Student: The target is NADH dehydrogenase [ubiquinone] 1 alpha subcomplex subunit 2: MGITLFRLASFTPKLKELRIILDPKGDTSKGVREYVERFYPNLKKSNPDLPILVRECSGVQPRLYARYGNGKEVSLSLANHAAPDIHKNLEAVGK

The starting binder is an antibody Fv: VH: QVQLVQSGAEVKKPGASVKVSCKASGYDFYFYSMHWVRQAPGQGLEWMGYIIPSDGSTKYNEKFRGKATMTSDTSASTAYMELSSLRSDDTAVYYCARDLDGTLYLPYWGQGTTVTVSS VL: DIVMTQSPSTLSASVGDRVTITCKASQDIKDELAWYQQKPGKAPKLLISDANKLQSGVPSRFSGSGSGTEFTLTISSLQPDDFATYFCQQDFNFPATFGQGTKLEIK

Here is the predicted structure of the unmutated complex.
Amino acid sequence: MGITLFRLASFTPKLKELRIILDPKGDTSKGVREYVERFYPNLKKSNPDLPILVRECSGVQPRLYARYGNGKEVSLSLANHAAPDIHKNLEAVGK
Amino acid sequence: QVQLVQSGAEVKKPGASVKVSCKASGYDFYFYSMHWVRQAPGQGLEWMGYIIPSDGSTKYNEKFRGKATMTSDTSASTAYMELSSLRSDDTAVYYCARDLDGTLYLPYWGQGTTVTVSS
Amino acid sequence: DIVMTQSPSTLSASVGDRVTITCKASQDIKDELAWYQQKPGKAPKLLISDANKLQSGVPSRFSGSGSGTEFTLTISSLQPDDFATYFCQQDFNFPATFGQGTKLEIK
Repeated sequence: MGITLFRLASFTPKLKELRIILDPKGDTSKGVREYVERFYPNLKKSNPDLPILVRECSGVQPRLYARYGNGKEVSLSLANHAAPDIHKNLEAVGK
Repeated sequence: QVQLVQSGAEVKKPGASVKVSCKASGYDFYFYSMHWVRQAPGQGLEWMGYIIPSDGSTKYNEKFRGKATMTSDTSASTAYMELSSLRSDDTAVYYCARDLDGTLYLPYWGQGTTVTVSS
Repeated sequence: DIVMTQSPSTLSASVGDRVTITCKASQDIKDELAWYQQKPGKAPKLLISDANKLQSGVPSRFSGSGSGTEFTLTISSLQPDDFATYFCQQDFNFPATFGQGTKLEIK
């Protein structure tokens, strides 16, 4: 069924930690706040052993950080992205 | 489809530098690390390092620290590797390759750039 | 650095043969091992990841096995297209390292 269905993210077991940093009030974090509110529960259910840390800091630009078992770390901006685009970003780091 | 197209072959004298480019298409360049791999004539593969376009960070194999400098231009979907103070033993084919961020496995490769260093 | 040692260095075989190439890691790398095929003048092609996971589009005659420190690549019935050099690569720790290669030649 079309646009209203999002695939649940099932991440590579090589992913060891996700961190989402966002501003609880800032406009650039609006999409990531909506993503966390709507999708975090299902994301956590699909990945129960993966630490997914959400941190709120006033005045920050929102970012996603990923750490992998081989020690690789990546980060990317979530600023001004809508919730579906943020979901794509998480899928990309979890492959 | 993912495609990596590298700049053409280079012939250089010892002491010079060279900058190899790798233009990406078929995916969002911002989201994936770009690796560089060296293959000297008749030799195996050596991992040189990577650059992460999303934050500009790099990881170098210590063997190539100071020899190679990796940069990227996200607006051009292009990664670069510059080799400095070239010596004859820098003669090799240099590949760019893209991973999936969770691994160092390299499913996508450029066609390679031959750098020849001779007097 | 994790040293990857392949054997044999050169292998001569005929079309239809079953061939096995071995890769040994200098330490336990779990299943974090890939196999690549490289033909002359071309870039390497990823065949297998995580020791035994066949990449899309790779013929089923290719298979991988092993864990820990010893890994094998097997071609069950050698075809003319399979004469190439094969490399293993570990993903366990930085820096990524490759085996020295195994050249598979026509007998």

How does it sit?

Tutor: The structures and binding effects here are all predictions, not experimental findings. Binder residues carry HC or LC, for heavy or light chain, and are numbered sequentially along each; unprefixed residues are the target's.

The heavy chain lies along a target strand. HC Ser33, HC Tyr50 and HC Asp99 meet Lys72, HC Ile52 rests on Val74, HC Ser54 and HC Asp55 hydrogen-bond to Ser75, and HC Tyr30 and HC Phe31 cover Leu76. LC Glu32, LC Asp50 and LC Asp91 form salt bridges with Lys14, in a target loop.

Student: HC Tyr105, in CDR-H3, grazes Lys14. If I change it to Asp, does binding go down?

Tutor: Yes, predicted binding drops. The variant has no reliable placement on the target, which that faint original contact doesn't explain.

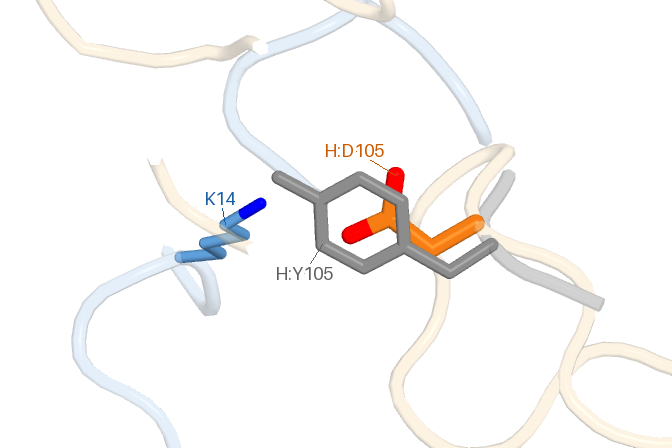
HC Tyr105 to Asp beside Lys14, with the old side chain gray, the new one orange and the target's residues blue. Throughout, dashed lines are the polar contacts of just the one model drawn; the discussion ignores those that don't recur across predictions.

Student: HC Ile52, in CDR-H2, rests on Val74. How does HC Ile52 to Asn compare with the start?

Tutor: It far outperforms it in predicted affinity and becomes the running best. Asn keeps the Val74 contact and hydrogen-bonds to the backbone of Glu73, while the HC Gly102 backbone gains a bond to Asn70. A small amide probably suits the strand's exposed backbone, to which Ile's side chain cannot bond.

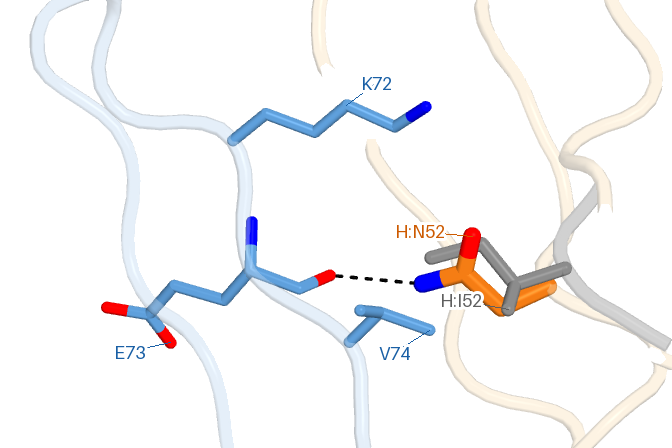
HC Ile52 to Asn, with target Lys72, Glu73 and Val74.

Student: HC Leu104, in CDR-H3, only brushes Asn70. Assess whether changing it to Val damages binding.

Tutor: It does; modelled binding suffers. Val brushes Asn70 too, so the contacts offer no explanation.

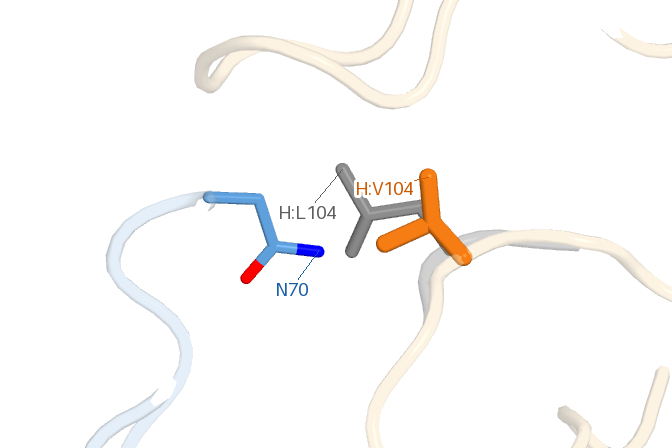
HC Leu104 to Val, with target Asn70.

Student: In the same loop, HC Gly102 has that backbone bond to Asn70. Is HC Gly102 to Trp affinity-enhancing, reducing or neutral?

Tutor: About neutral in the prediction, so Gly stays. Trp lies against Tyr68, Lys72, Val74 and Val93 and bonds to the Ala92 backbone, but both this position and LC Phe94 lose their Asn70 contacts. Gains and losses may cancel.

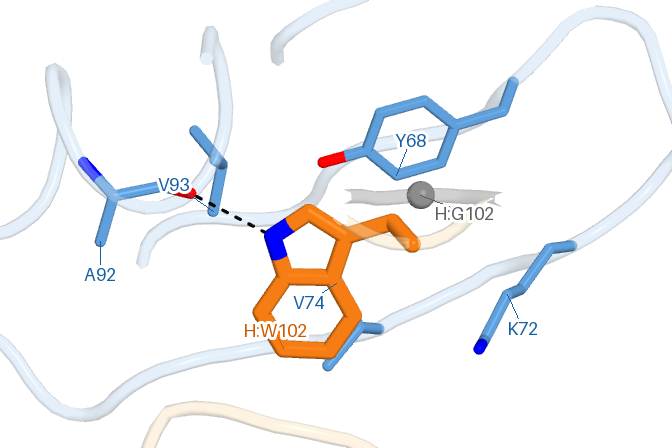
HC Gly102 to Trp, with target Tyr68, Lys72, Val74, Ala92 and Val93.

Student: HC Asn52 touches Val74 and bonds to the Glu73 backbone. How would changing it to Asp affect engagement?

Tutor: It greatly weakens predicted engagement, leaving no dependable bound arrangement. Asp has a similar shape but lacks the amide's hydrogen-bond donor, and its charge may be unwelcome beside a backbone carbonyl.

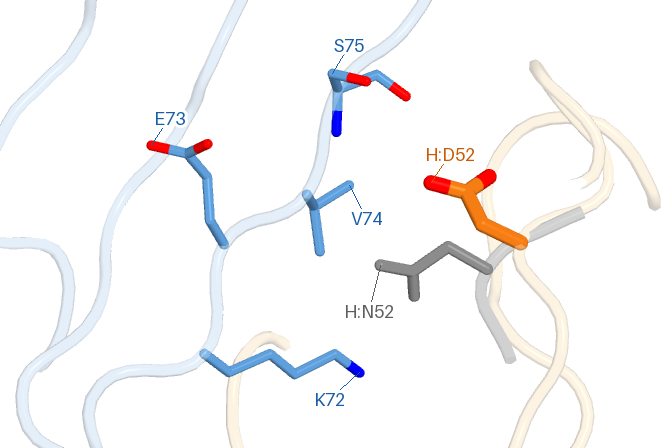
HC Asn52 to Asp, with target Lys72 through Ser75.

Student: At that same strand contact, classify binding after HC Asn52 to Arg as increased, decreased or unchanged.

Tutor: Sharply decreased, as computed, again without a trustworthy placement. Arg can donate hydrogen bonds but is probably too long. Of the four residues, only Asn is at once compact, neutral and a side-chain donor, and it stays.

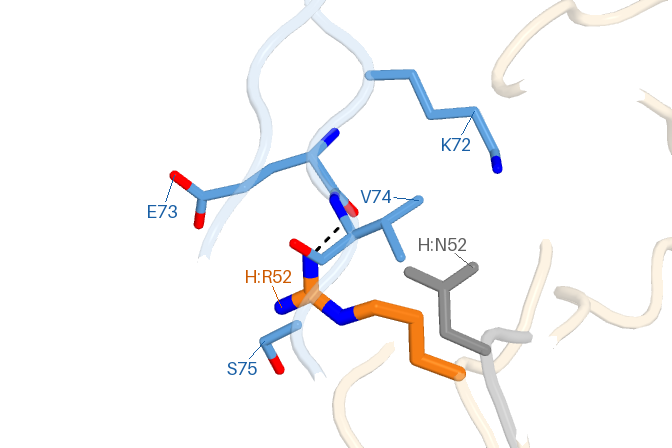
HC Asn52 to Arg, with target Lys72 through Ser75.

Student: LC Phe94, in CDR-L3, lies against Asn70, Gly71 and Lys72. If I change it to Leu, does binding go down?

Tutor: No, predicted binding goes up, and Leu joins HC Asn52 in the running best. It keeps the Gly71 contact and forms a backbone-to-backbone hydrogen bond with Asn70. HC Tyr50 also gains a bond to the Glu73 backbone, and HC Leu104 settles against Asn70. The smaller hydrophobic side chain may let this target loop sit closer.

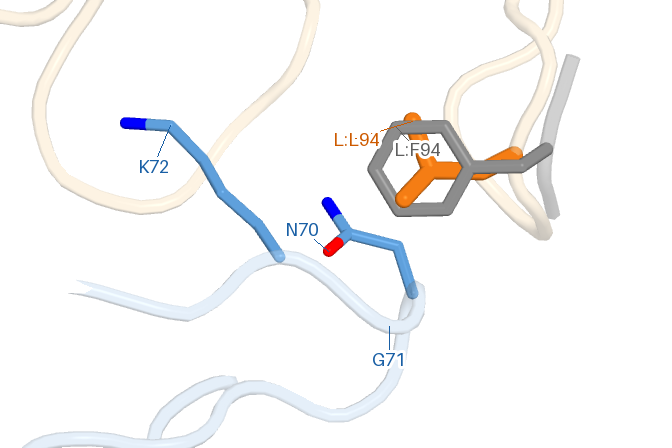
LC Phe94 to Leu, with target Asn70, Gly71 and Lys72.

Student: HC Tyr50, in CDR-H2, now has that Glu73 bond and leans on Lys72. How does HC Tyr50 to Arg compare with the running best?

Tutor: Its predicted affinity falls far short, and no convincing complex emerges. Replacing an aromatic ring with a positive charge beside Lys72 plausibly trades packing for repulsion.

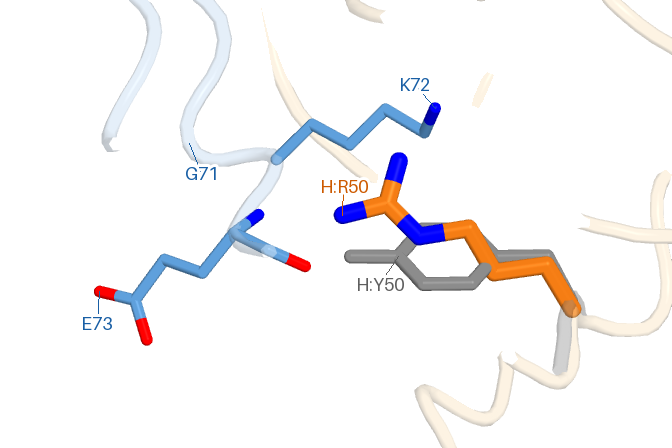
HC Tyr50 to Arg, laid onto the earlier design's pose, with target Gly71, Lys72 and Glu73.

Student: HC Tyr30, in CDR-H1, covers Leu76 and bonds to the Ser77 backbone. Does changing it to Leu damage binding?

Tutor: It does; computed binding suffers. Leu hardly reaches Leu76 and loses the bond. LC Asp91 gains a backbone bond to Asn70, but HC Phe31 leaves Asn89 and HC Asp55 releases the Ser75 backbone. Tyr's reach seems to steady this end of the interface.

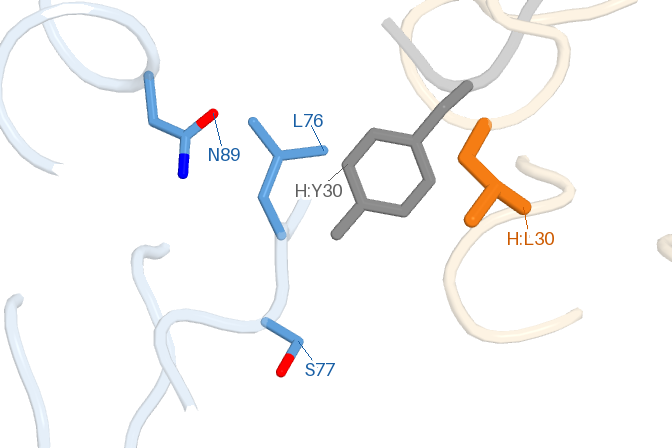
HC Tyr30 to Leu, with target Leu76, Ser77 and Asn89.

Student: HC Ser33, also in CDR-H1, hydrogen-bonds to Lys72. Categorise HC Ser33 to Gln.

Tutor: Affinity-reducing, by prediction. Gln keeps the bond and presses against Lys72 and Val74, and the HC Thr103 backbone also bonds to Lys72. However, HC Phe31 loses a contact with Ala92, and HC Asp55 its bond to the Ser75 backbone. The longer side chain may push its neighbours out of position.

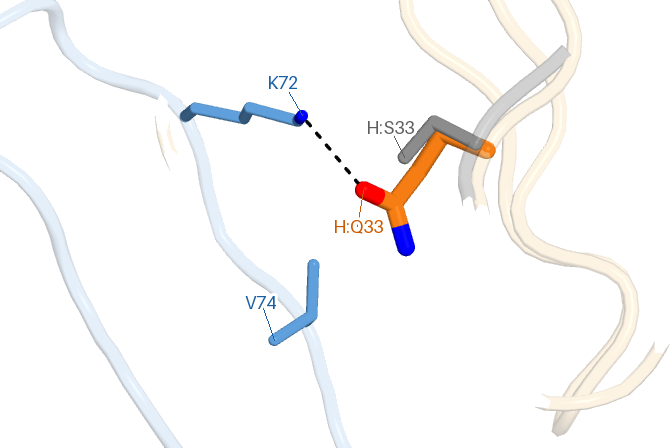
HC Ser33 to Gln, with target Lys72 and Val74.

Student: LC Asp50, in CDR-L2, forms a salt bridge with Lys14. How would changing it to Leu alter engagement?

Tutor: It weakens modelled engagement. Leu finds no lasting contact with the target, suggesting that this bridge matters even with two other acids around Lys14.

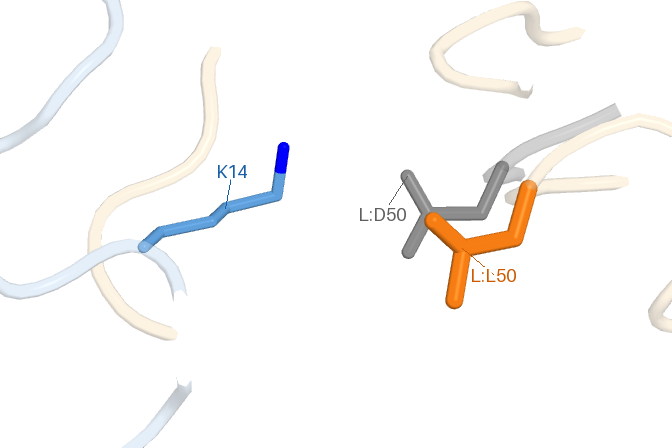
LC Asp50 to Leu, with target Lys14.

Student: HC Asp55, in CDR-H2, bonds to both the backbone and side chain of Ser75. Classify the effect of HC Asp55 to Asn.

Tutor: Predicted binding is greatly decreased. Asn merely skims Arg63 and Ser75, and HC Phe31 loses Ala92. The paired bonds probably need both of the carboxylate's acceptor oxygens, and its charge may help near Arg63.

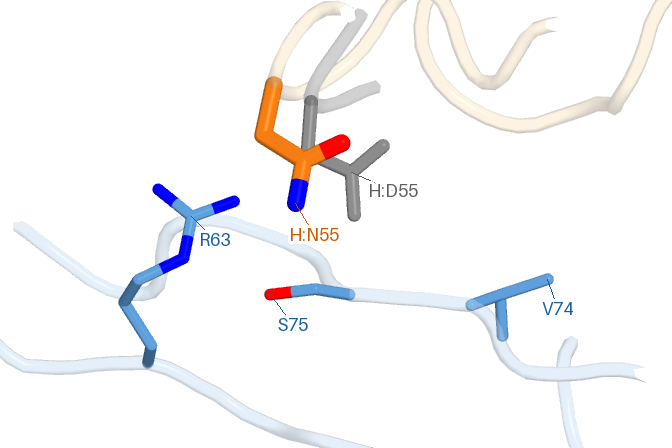
HC Asp55 to Asn, with target Arg63, Val74 and Ser75.

Student: HC Tyr30 still holds Leu76 and the Ser77 backbone. If I change it to Thr, does binding go down?

Tutor: Yes, it is expected to drop. Thr grazes Leu76 and misses Ser77. HC Asp55 loses its bond to the Ser75 backbone, HC Thr103 leaves Lys14, and LC Glu32 touches Lys14 without a salt bridge. New bonds join HC Ser54 to Arg63 and the LC Asp91 backbone to Asn70, apparently without compensating. Like Leu, Thr seems too short here.

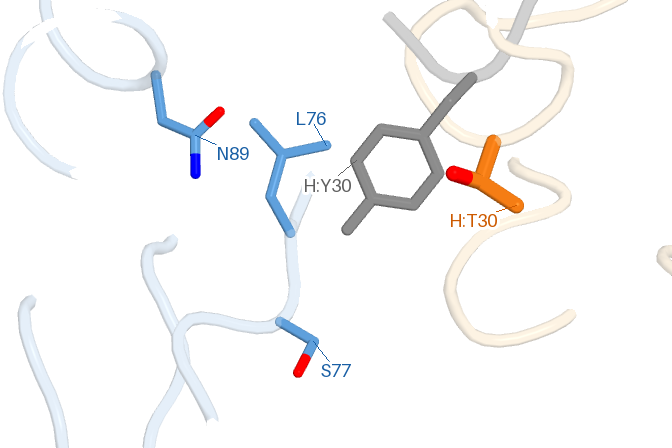
HC Tyr30 to Thr, with target Leu76, Ser77 and Asn89.

Student: LC Leu94 touches Gly71 and pairs backbones with Asn70. How does LC Leu94 to Asn compare with the running best?

Tutor: It falls short in predicted affinity. The backbone bond survives, but the Gly71 packing goes, as does the bond from HC Tyr50 to Glu73. Together with the earlier trial here, this suggests a preference for a medium-sized hydrophobic side chain.

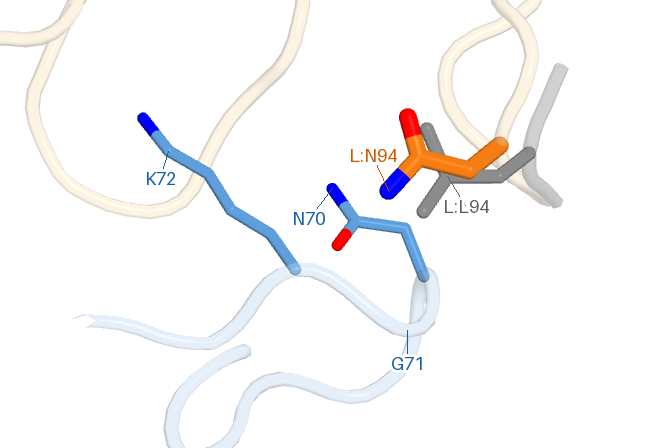
LC Leu94 to Asn, with target Asn70, Gly71 and Lys72.

Student: In the running best, HC Tyr50 meets Lys72 and the Glu73 backbone. Assess whether changing it to His damages binding.

Tutor: It does; predicted binding suffers badly, and the placement becomes uncertain. His is aromatic but shorter. Since Arg also fares poorly, the site probably needs Tyr's ring and far-reaching hydroxyl together.

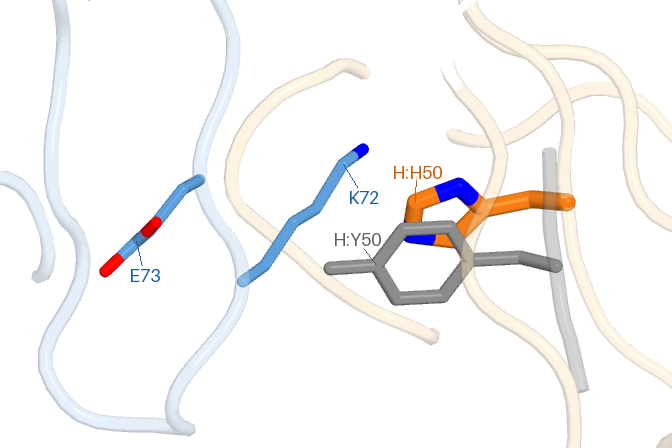
HC Tyr50 to His, with target Lys72 and Glu73.

Student: LC Asn93, in CDR-L3, lightly touches Gly69 and Asn70. Categorise LC Asn93 to Met.

Tutor: Roughly affinity-neutral, as modelled, so Asn stays. Met only brushes Asn70, and neither side chain appears to contribute much.

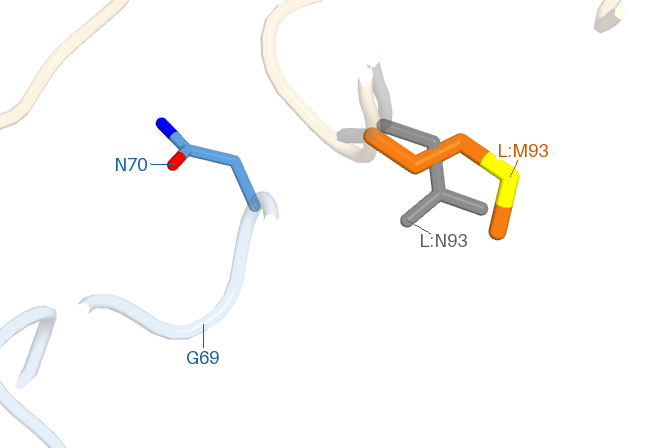
LC Asn93 to Met, with target Gly69 and Asn70.

Student: HC Asp101, in CDR-H3, rests against Lys95. How would changing it to Gln affect engagement?

Tutor: It strengthens predicted engagement and enters the running best. Gln trades the Lys95 contact for a hydrogen bond to the Ala92 backbone and packing against Val93. Its extra length and amide donor probably suit the end of this target helix.

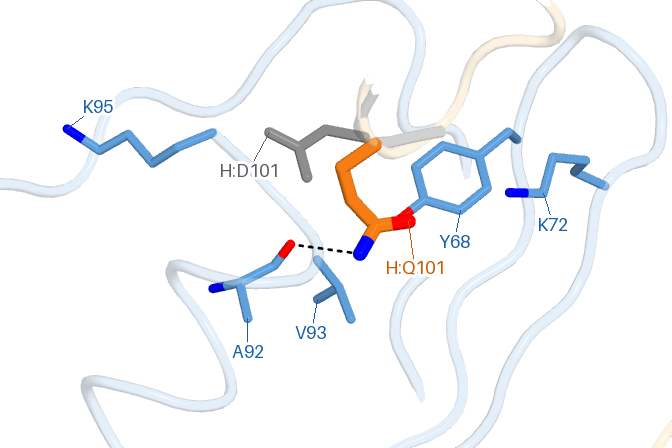
HC Asp101 to Gln, with target Tyr68, Lys72, Ala92, Val93 and Lys95.

Student: Which design ranks highest overall?

Tutor: The one combining HC Ile52 to Asn, LC Phe94 to Leu and HC Asp101 to Gln. Its predicted binding is far better than the start's, and its interface is confidently modelled.

Its sequence is: VH: QVQLVQSGAEVKKPGASVKVSCKASGYDFYFYSMHWVRQAPGQGLEWMGYINPSDGSTKYNEKFRGKATMTSDTSASTAYMELSSLRSDDTAVYYCARDLQGTLYLPYWGQGTTVTVSS VL: DIVMTQSPSTLSASVGDRVTITCKASQDIKDELAWYQQKPGKAPKLLISDANKLQSGVPSRFSGSGSGTEFTLTISSLQPDDFATYFCQQDFNLPATFGQGTKLEIK

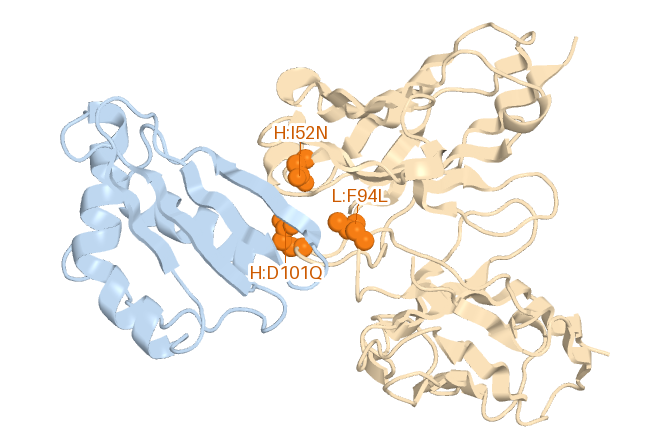
The whole final complex, with the target pale blue, the binder pale orange and side chains that differ from the start as orange spheres.

Student: What does this target want from a binder?

Tutor: The predictions favor closely matched hydrogen bonds along the target strand from Lys72 to Ser77: Tyr at HC 30 and HC 50, a short neutral amide at HC 52 and a carboxylate at HC 55. Small HC Ser33 and acidic HC Asp99 hold Lys72, though no trial tests the latter. On either side, they favor acids around Lys14, including LC Asp50, a medium hydrophobic residue at LC 94 against Gly71, and Gln at HC 101 reaching the helix. HC Leu104 and HC Tyr105 are worth keeping, for reasons that remain unclear.

They disfavor charge at HC 52, replacing the strand-facing tyrosines, and neutralising HC Asp55 or LC Asp50. Nor do they reward bulk at HC 33 or HC 102, where added contacts come with the loss of others.